Client: My target is a hemerythrin domain-containing protein from Actinospica: MPEGANAVTELRREHDAMEAMAARVASLEPCPERARLVHEVASRFLTHARAEQRFLYPALRRYLPAGGSDAVEQTRQDDAAEQIALSIDRAGEDSDAYEALVNQLMLDIQRHVATQETVLLPTLLDTCPPEDLNNLGRQLRAGLADEREGDA

My starting binder is this nanobody: QVQLVESGGSLVQPGGSLRLSCAASGRTDSIAIVGWFRQAPGKEREFVAAIDVSAGYTNYADSAKGRFTLSRDNTKNTVYLQMNSLKPDDTAVYYCAALVLDLSGTYAGEFNYWGQGTQVTVSS

How does it sit?

Consultant: Every structure and binding effect I describe is computed, not measured. Numbering runs sequentially along each chain, without an antibody scheme. The nanobody lies across the target's helices. In CDR2, Y57 nestles among target D70, E73, Q74, T115, V119 and L120. In CDR3, L101 rests against target Q110 and R111, L103 against N103 and L107, and Y107 against E19 and V113. Binder I33 and F111 meet target T118, while framework K65 forms a salt bridge with target D126.

Client: Say whether L101F raises binding.

Consultant: It doesn't; it lowers predicted binding. Binder L101 lies against target Q110 and R111, and with phenylalanine the binder has no reliable placement. A rigid ring may fit those long side chains less well than leucine does. The starting design remains the incumbent, our best so far.

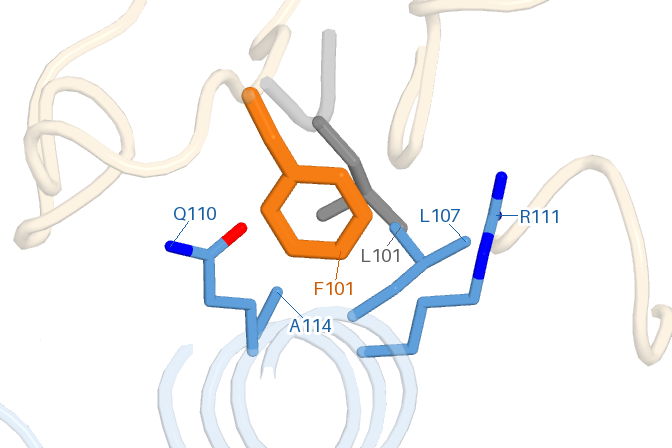
L101F beside target Q110 and R111, with the old side chain gray, the new one orange and target residues blue. Dashes in these pictures mark polar contacts in a single prediction; only those that persist from model to model count as bonds in the text.

Client: Give me a call on L103F/Y107F/F111V: keep, cut, or indifferent?

Consultant: Cut; predicted binding worsens. The mutations enlarge the side chain on target N103 and L107, remove a hydroxyl from the ring near E19, and shrink the residue covering T118. No dependable pose emerges, and I can't single out a cause.

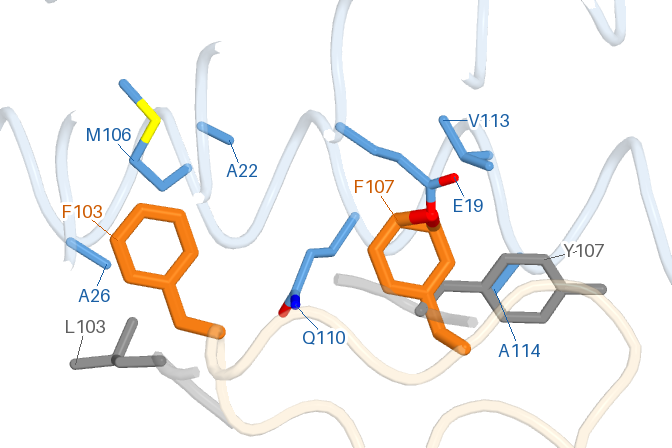
L103F and Y107F near target E19, M106, Q110 and V113.

Client: Can I order A55L/L101F/Y107K without worrying about losing binding?

Consultant: No, binding is predicted to drop. Binder A55 only grazes target E73, but Y107K removes a ring from target E19 and V113, and L101F is already unfavorable alone. The pose is too uncertain to show whether lysine reaches E19.

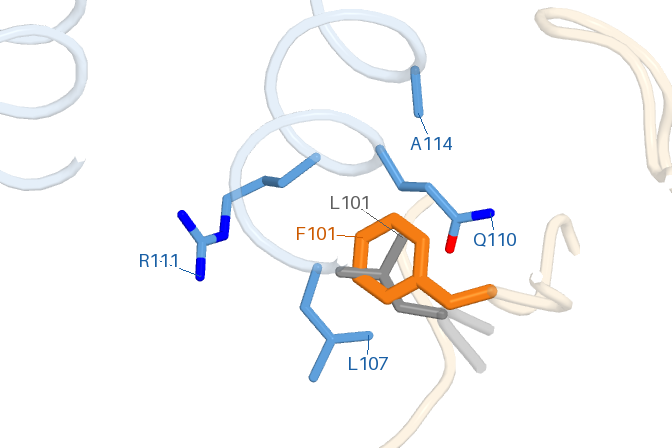
L101F among target L107, Q110, R111 and A114.

Client: Explain what L101E does to binding.

Consultant: It impairs predicted binding. Glutamate might seem a natural partner for target R111, but the design finds no settled pose. Since phenylalanine also loses, I infer that this spot prefers leucine's shape and nonpolar surface.

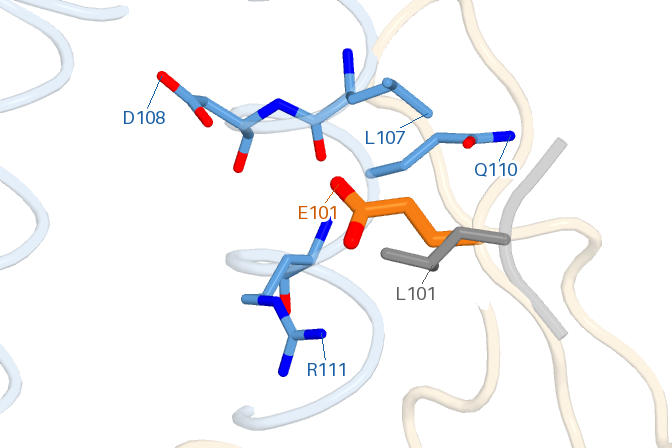
L101E laid onto the incumbent's pose, near target D108, Q110 and R111.

Client: Say whether A55V raises binding.

Consultant: It does, in the prediction. Alanine only brushes target E73, whereas valine packs against it. The added methyl groups probably fill a small gap beside the glutamate's carbon chain. This design becomes the incumbent.

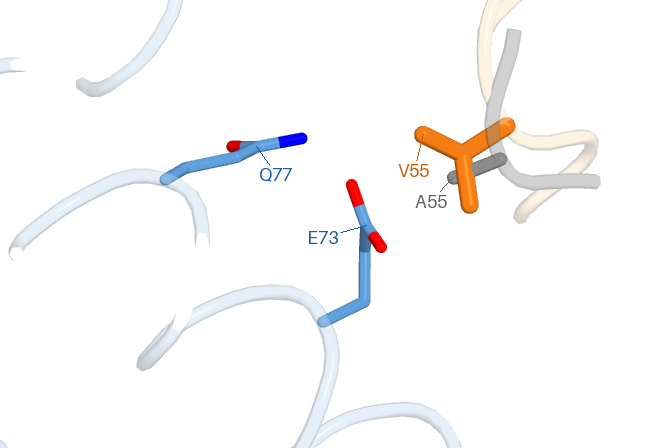
A55V beside target E73 and Q77.

Client: Your call on adding I31H/I33E/S104F: keep, cut, or indifferent?

Consultant: Cut; modelled binding worsens sharply. In the incumbent, I31 skims target R111, S104 has no lasting contact, and I33 sits on target A114 and T118. Putting a charge into that packed spot is a plausible cause, but the mutations come together and leave no trustworthy pose.

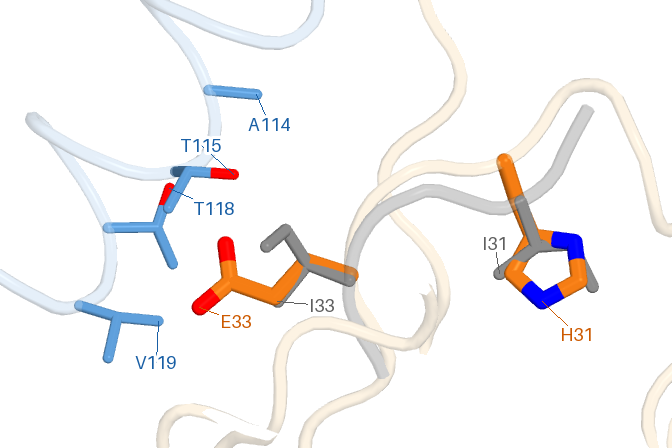
I33E and I31H laid onto the incumbent's pose, near target A114, T115, T118 and V119.

Client: Can I order D52G/Y57E/D102R without losing binding?

Consultant: No, a large drop is expected. Binder D52 hydrogen-bonds to target T115, and D102 makes a backbone hydrogen bond with Q110. Binder Y57 packs broadly and hydrogen-bonds to target Q74 and the D70 backbone. The new design can't be placed reliably. I suspect the exchange of that ring for a negative charge beside target D70 and E73, though nothing isolates it.

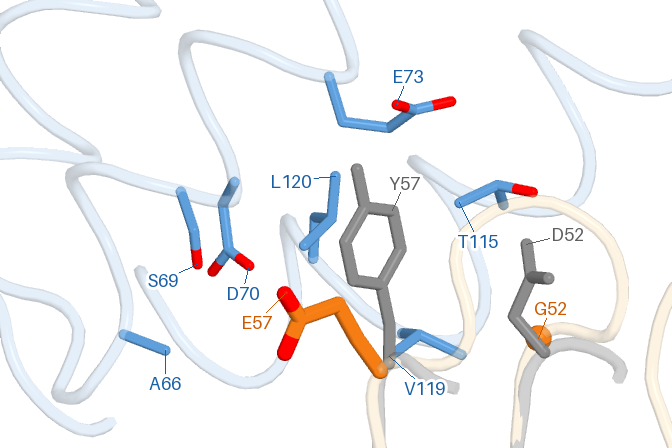
Y57E and D52G laid onto the incumbent's pose, near target D70, E73, T115 and V119.

Client: Explain what G105R/T106F/Y107F does to binding.

Consultant: It greatly enhances predicted binding. Binder T106 hardly reaches target E19, but F106 lies on both E19 and A23. Binder F107 touches E19 more lightly than the tyrosine does, and position 105 trades a glancing contact with target A23 for one with Q110. A ring covering the helix beside a small alanine could explain the gain, but the credit belongs to the set. All three join A55V in the incumbent.

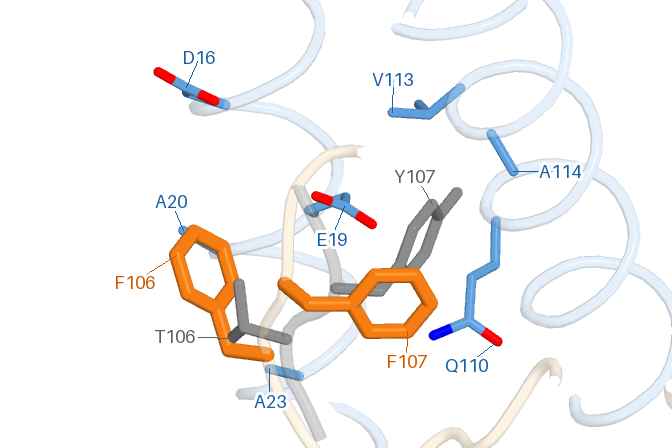
T106F and Y107F near target E19, A20, A23 and Q110.

Client: Say whether V100I/G109E/E110Y raises binding.

Consultant: It does; computed binding improves, although the local contacts don't explain why. Binder positions 100 and 110 make no steady contact before or after, and E109 replaces a faint touch on target T118 with a like charge near E19. Elsewhere, binder D29 and I31 gain backbone hydrogen bonds to target R111, and I33 gains packing on T115. Binder D52 loses its hydrogen bond to T115, and Y57 loses its D70 backbone bond and E73 packing. That shift toward CDR1 may be what helps. This is the new incumbent.

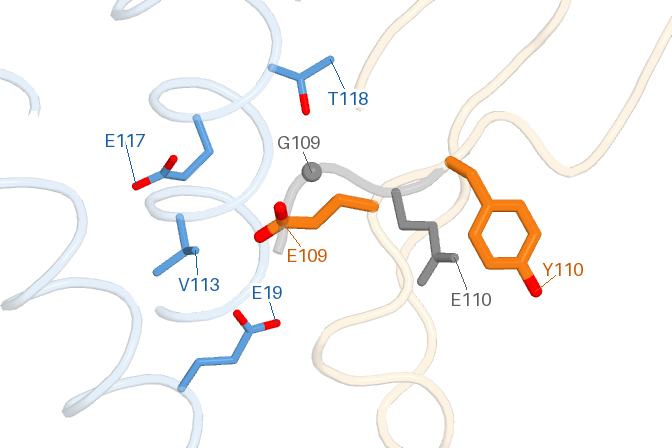
G109E and E110Y near target E19, V113, E117 and T118.

Client: Give me a call on F106T/F107K/E109S.

Consultant: Cut; predicted binding worsens. Binder K107 gains a salt bridge to target D16, and S109 removes the like charge and meets E117. But the incumbent's F106 covers target E19, A22, A23 and Q110, while threonine keeps only A23. Binder F107's hold on E19 and A20 goes too, as do the recent CDR1 gains. Better charge pairing apparently can't repay those losses.

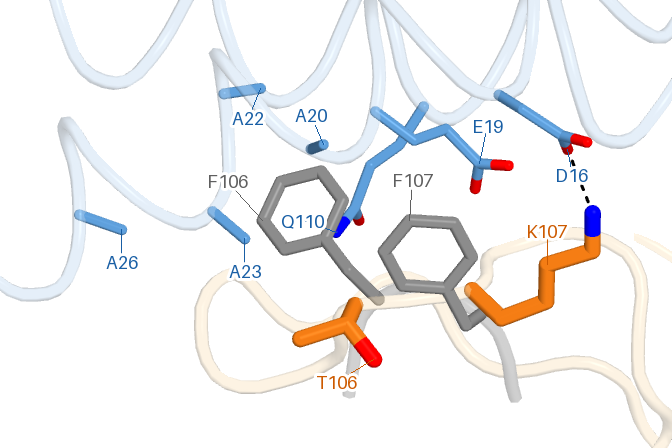
F106T and F107K near target D16, E19, A20 and A23.

Client: Can I order D102N/F106N/F107E without worrying about binding?

Consultant: No, predicted binding falls steeply, and the pose becomes uncertain. The binder's backbone bond from 102 to target Q110 needn't depend on aspartate. I am more suspicious of replacing both rings with polar groups, one of them an acid near target D16 and E19.

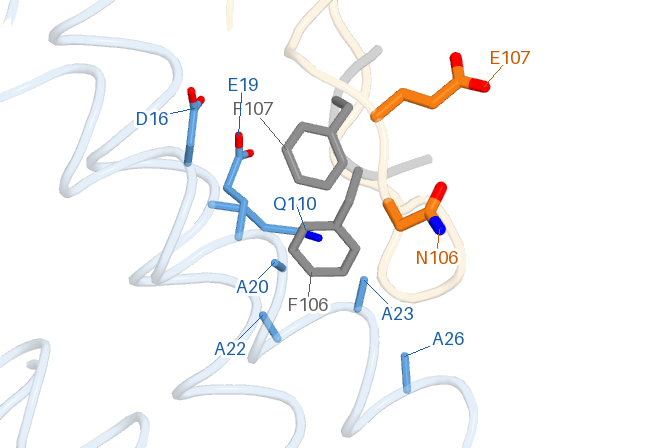
F106N and F107E near target D16, E19, A22 and A23.

Client: Explain what A32L does to binding.

Consultant: It severely impairs modelled binding. Binder A32 lightly touches target R111 and T115. Leucine packs on R111, but binder D29 and I31 lose their backbone bonds to it, and I33 leaves T115. Despite gains elsewhere, such as binder L99 on target A114, the bulk seems to unseat CDR1.

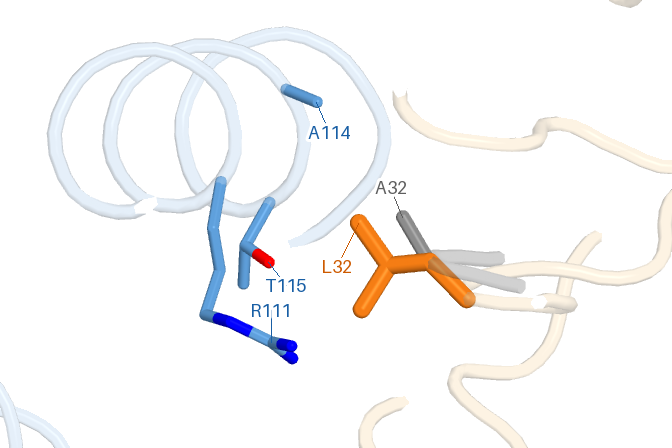
A32L beside target R111, A114 and T115.

Client: Say whether D52L/F106G/F111H raises binding.

Consultant: It doesn't; it lowers predicted binding a great deal. Glycine removes the ring covering target E19, A22, A23 and Q110, while the other mutations alter the residues against target T115 and T118. With no convincing pose, I can't divide the blame.

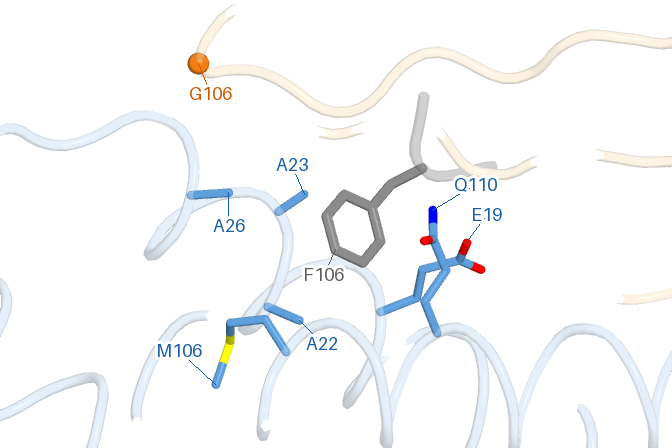
F106G laid onto the incumbent's pose, near target E19, A22, A23 and Q110.

Client: Keep, cut, or indifferent on L103M?

Consultant: Cut; computed binding is far worse. Methionine touches the same target residues as leucine, N103, M106 and L107, so those contacts don't explain it. The CDR1 backbone bonds to target R111 disappear while some CDR2 contacts return. Perhaps branched leucine seats the binder in a way that flexible methionine can't.

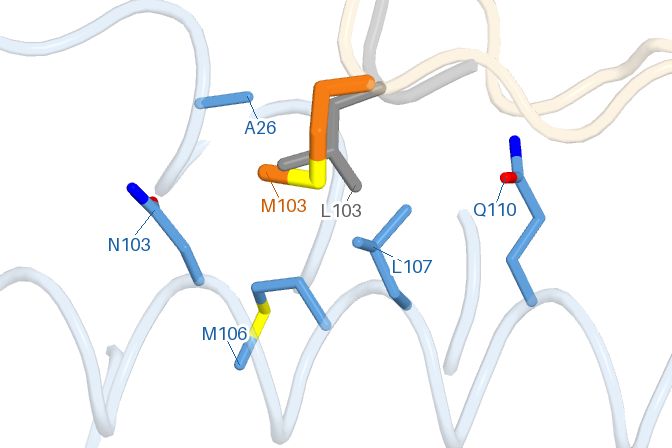
L103M against target N103, M106 and L107.

Client: Can I order S54A/D102N/L103A without losing binding?

Consultant: No, binding is expected to drop substantially. S54A removes a hydrogen bond to target Q77, and L103A gives up contact with target M106, although binder N102 keeps the backbone bond with Q110. CDR1 again loses its bonds to target R111. Either shortened side chain could contribute.

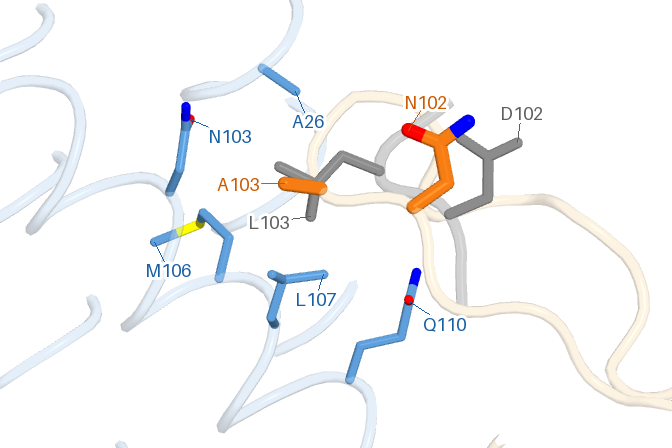
L103A and D102N near target N103, M106, L107 and Q110.

Client: Explain what S54Y/T58Q/E109R does to binding.

Consultant: It impairs predicted binding. Binder R109 forms salt bridges with target D16 and E19 and leans on E117. However, Y54 trades the hydrogen bond to target Q77 for packing on R111, Q58 loses the backbone bond to target T123, and CDR1's bonds to R111 vanish. Those losses may outweigh the new charge pairs; arginine's effect alone is unknown.

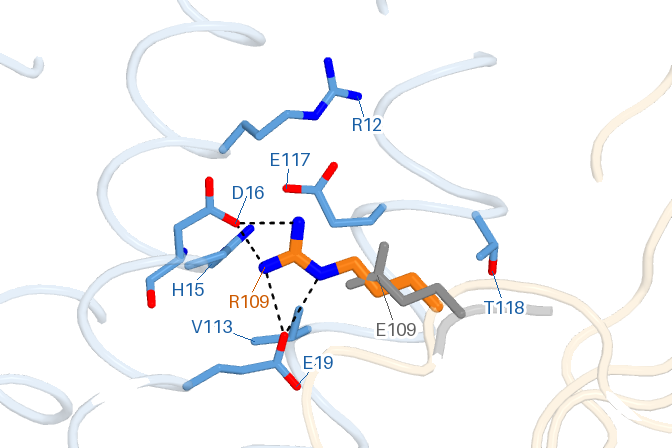
E109R near target D16, E19 and E117.

Client: Which design comes out best?

Consultant: The one carrying A55V/V100I/G105R/T106F/Y107F/G109E/E110Y. It is predicted to bind far better than the start, with a confidently modelled interface.

Its sequence is: QVQLVESGGSLVQPGGSLRLSCAASGRTDSIAIVGWFRQAPGKEREFVAAIDVSVGYTNYADSAKGRFTLSRDNTKNTVYLQMNSLKPDDTAVYYCAALILDLSRFFAEYFNYWGQGTQVTVSS

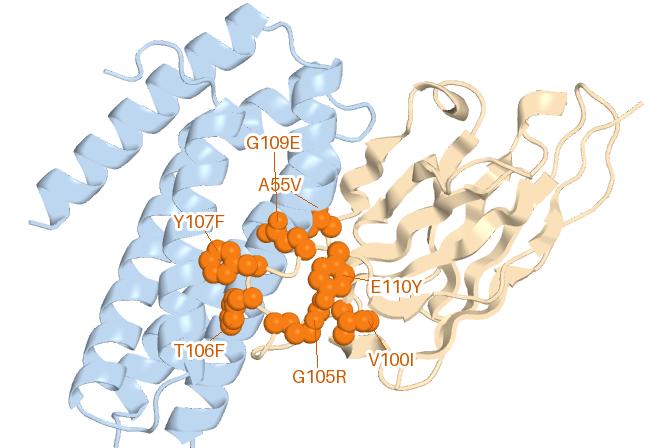
The final complex, with the target pale blue, the binder pale orange and side chains that differ from the start as orange spheres.

Client: So what does this target want from a binder?

Consultant: The predictions favor well-fitted nonpolar side chains along its helices. In CDR3, that means leucine at 101 against target Q110 and R111, leucine at 103 against N103, M106 and L107, and phenylalanines at 106 and 107 over the stretch from E19 to A23. In CDR2, they favor valine at 55 by target E73, with Y57 kept on Q74 and V119, and S54 bonding to Q77. In CDR1, they favor a small residue at 32 and nonpolar I33 on target T118. Single mutations support the choices at 32, 55, 101 and 103; the rest are inferred from combinations.

They argue against bulk at binder position 32, replacing either leucine even conservatively, and giving up rings or hydrogen bonds to gain salt bridges. They also favor preserving CDR1's backbone bonds to target R111, since every design that loses them is predicted to bind more weakly.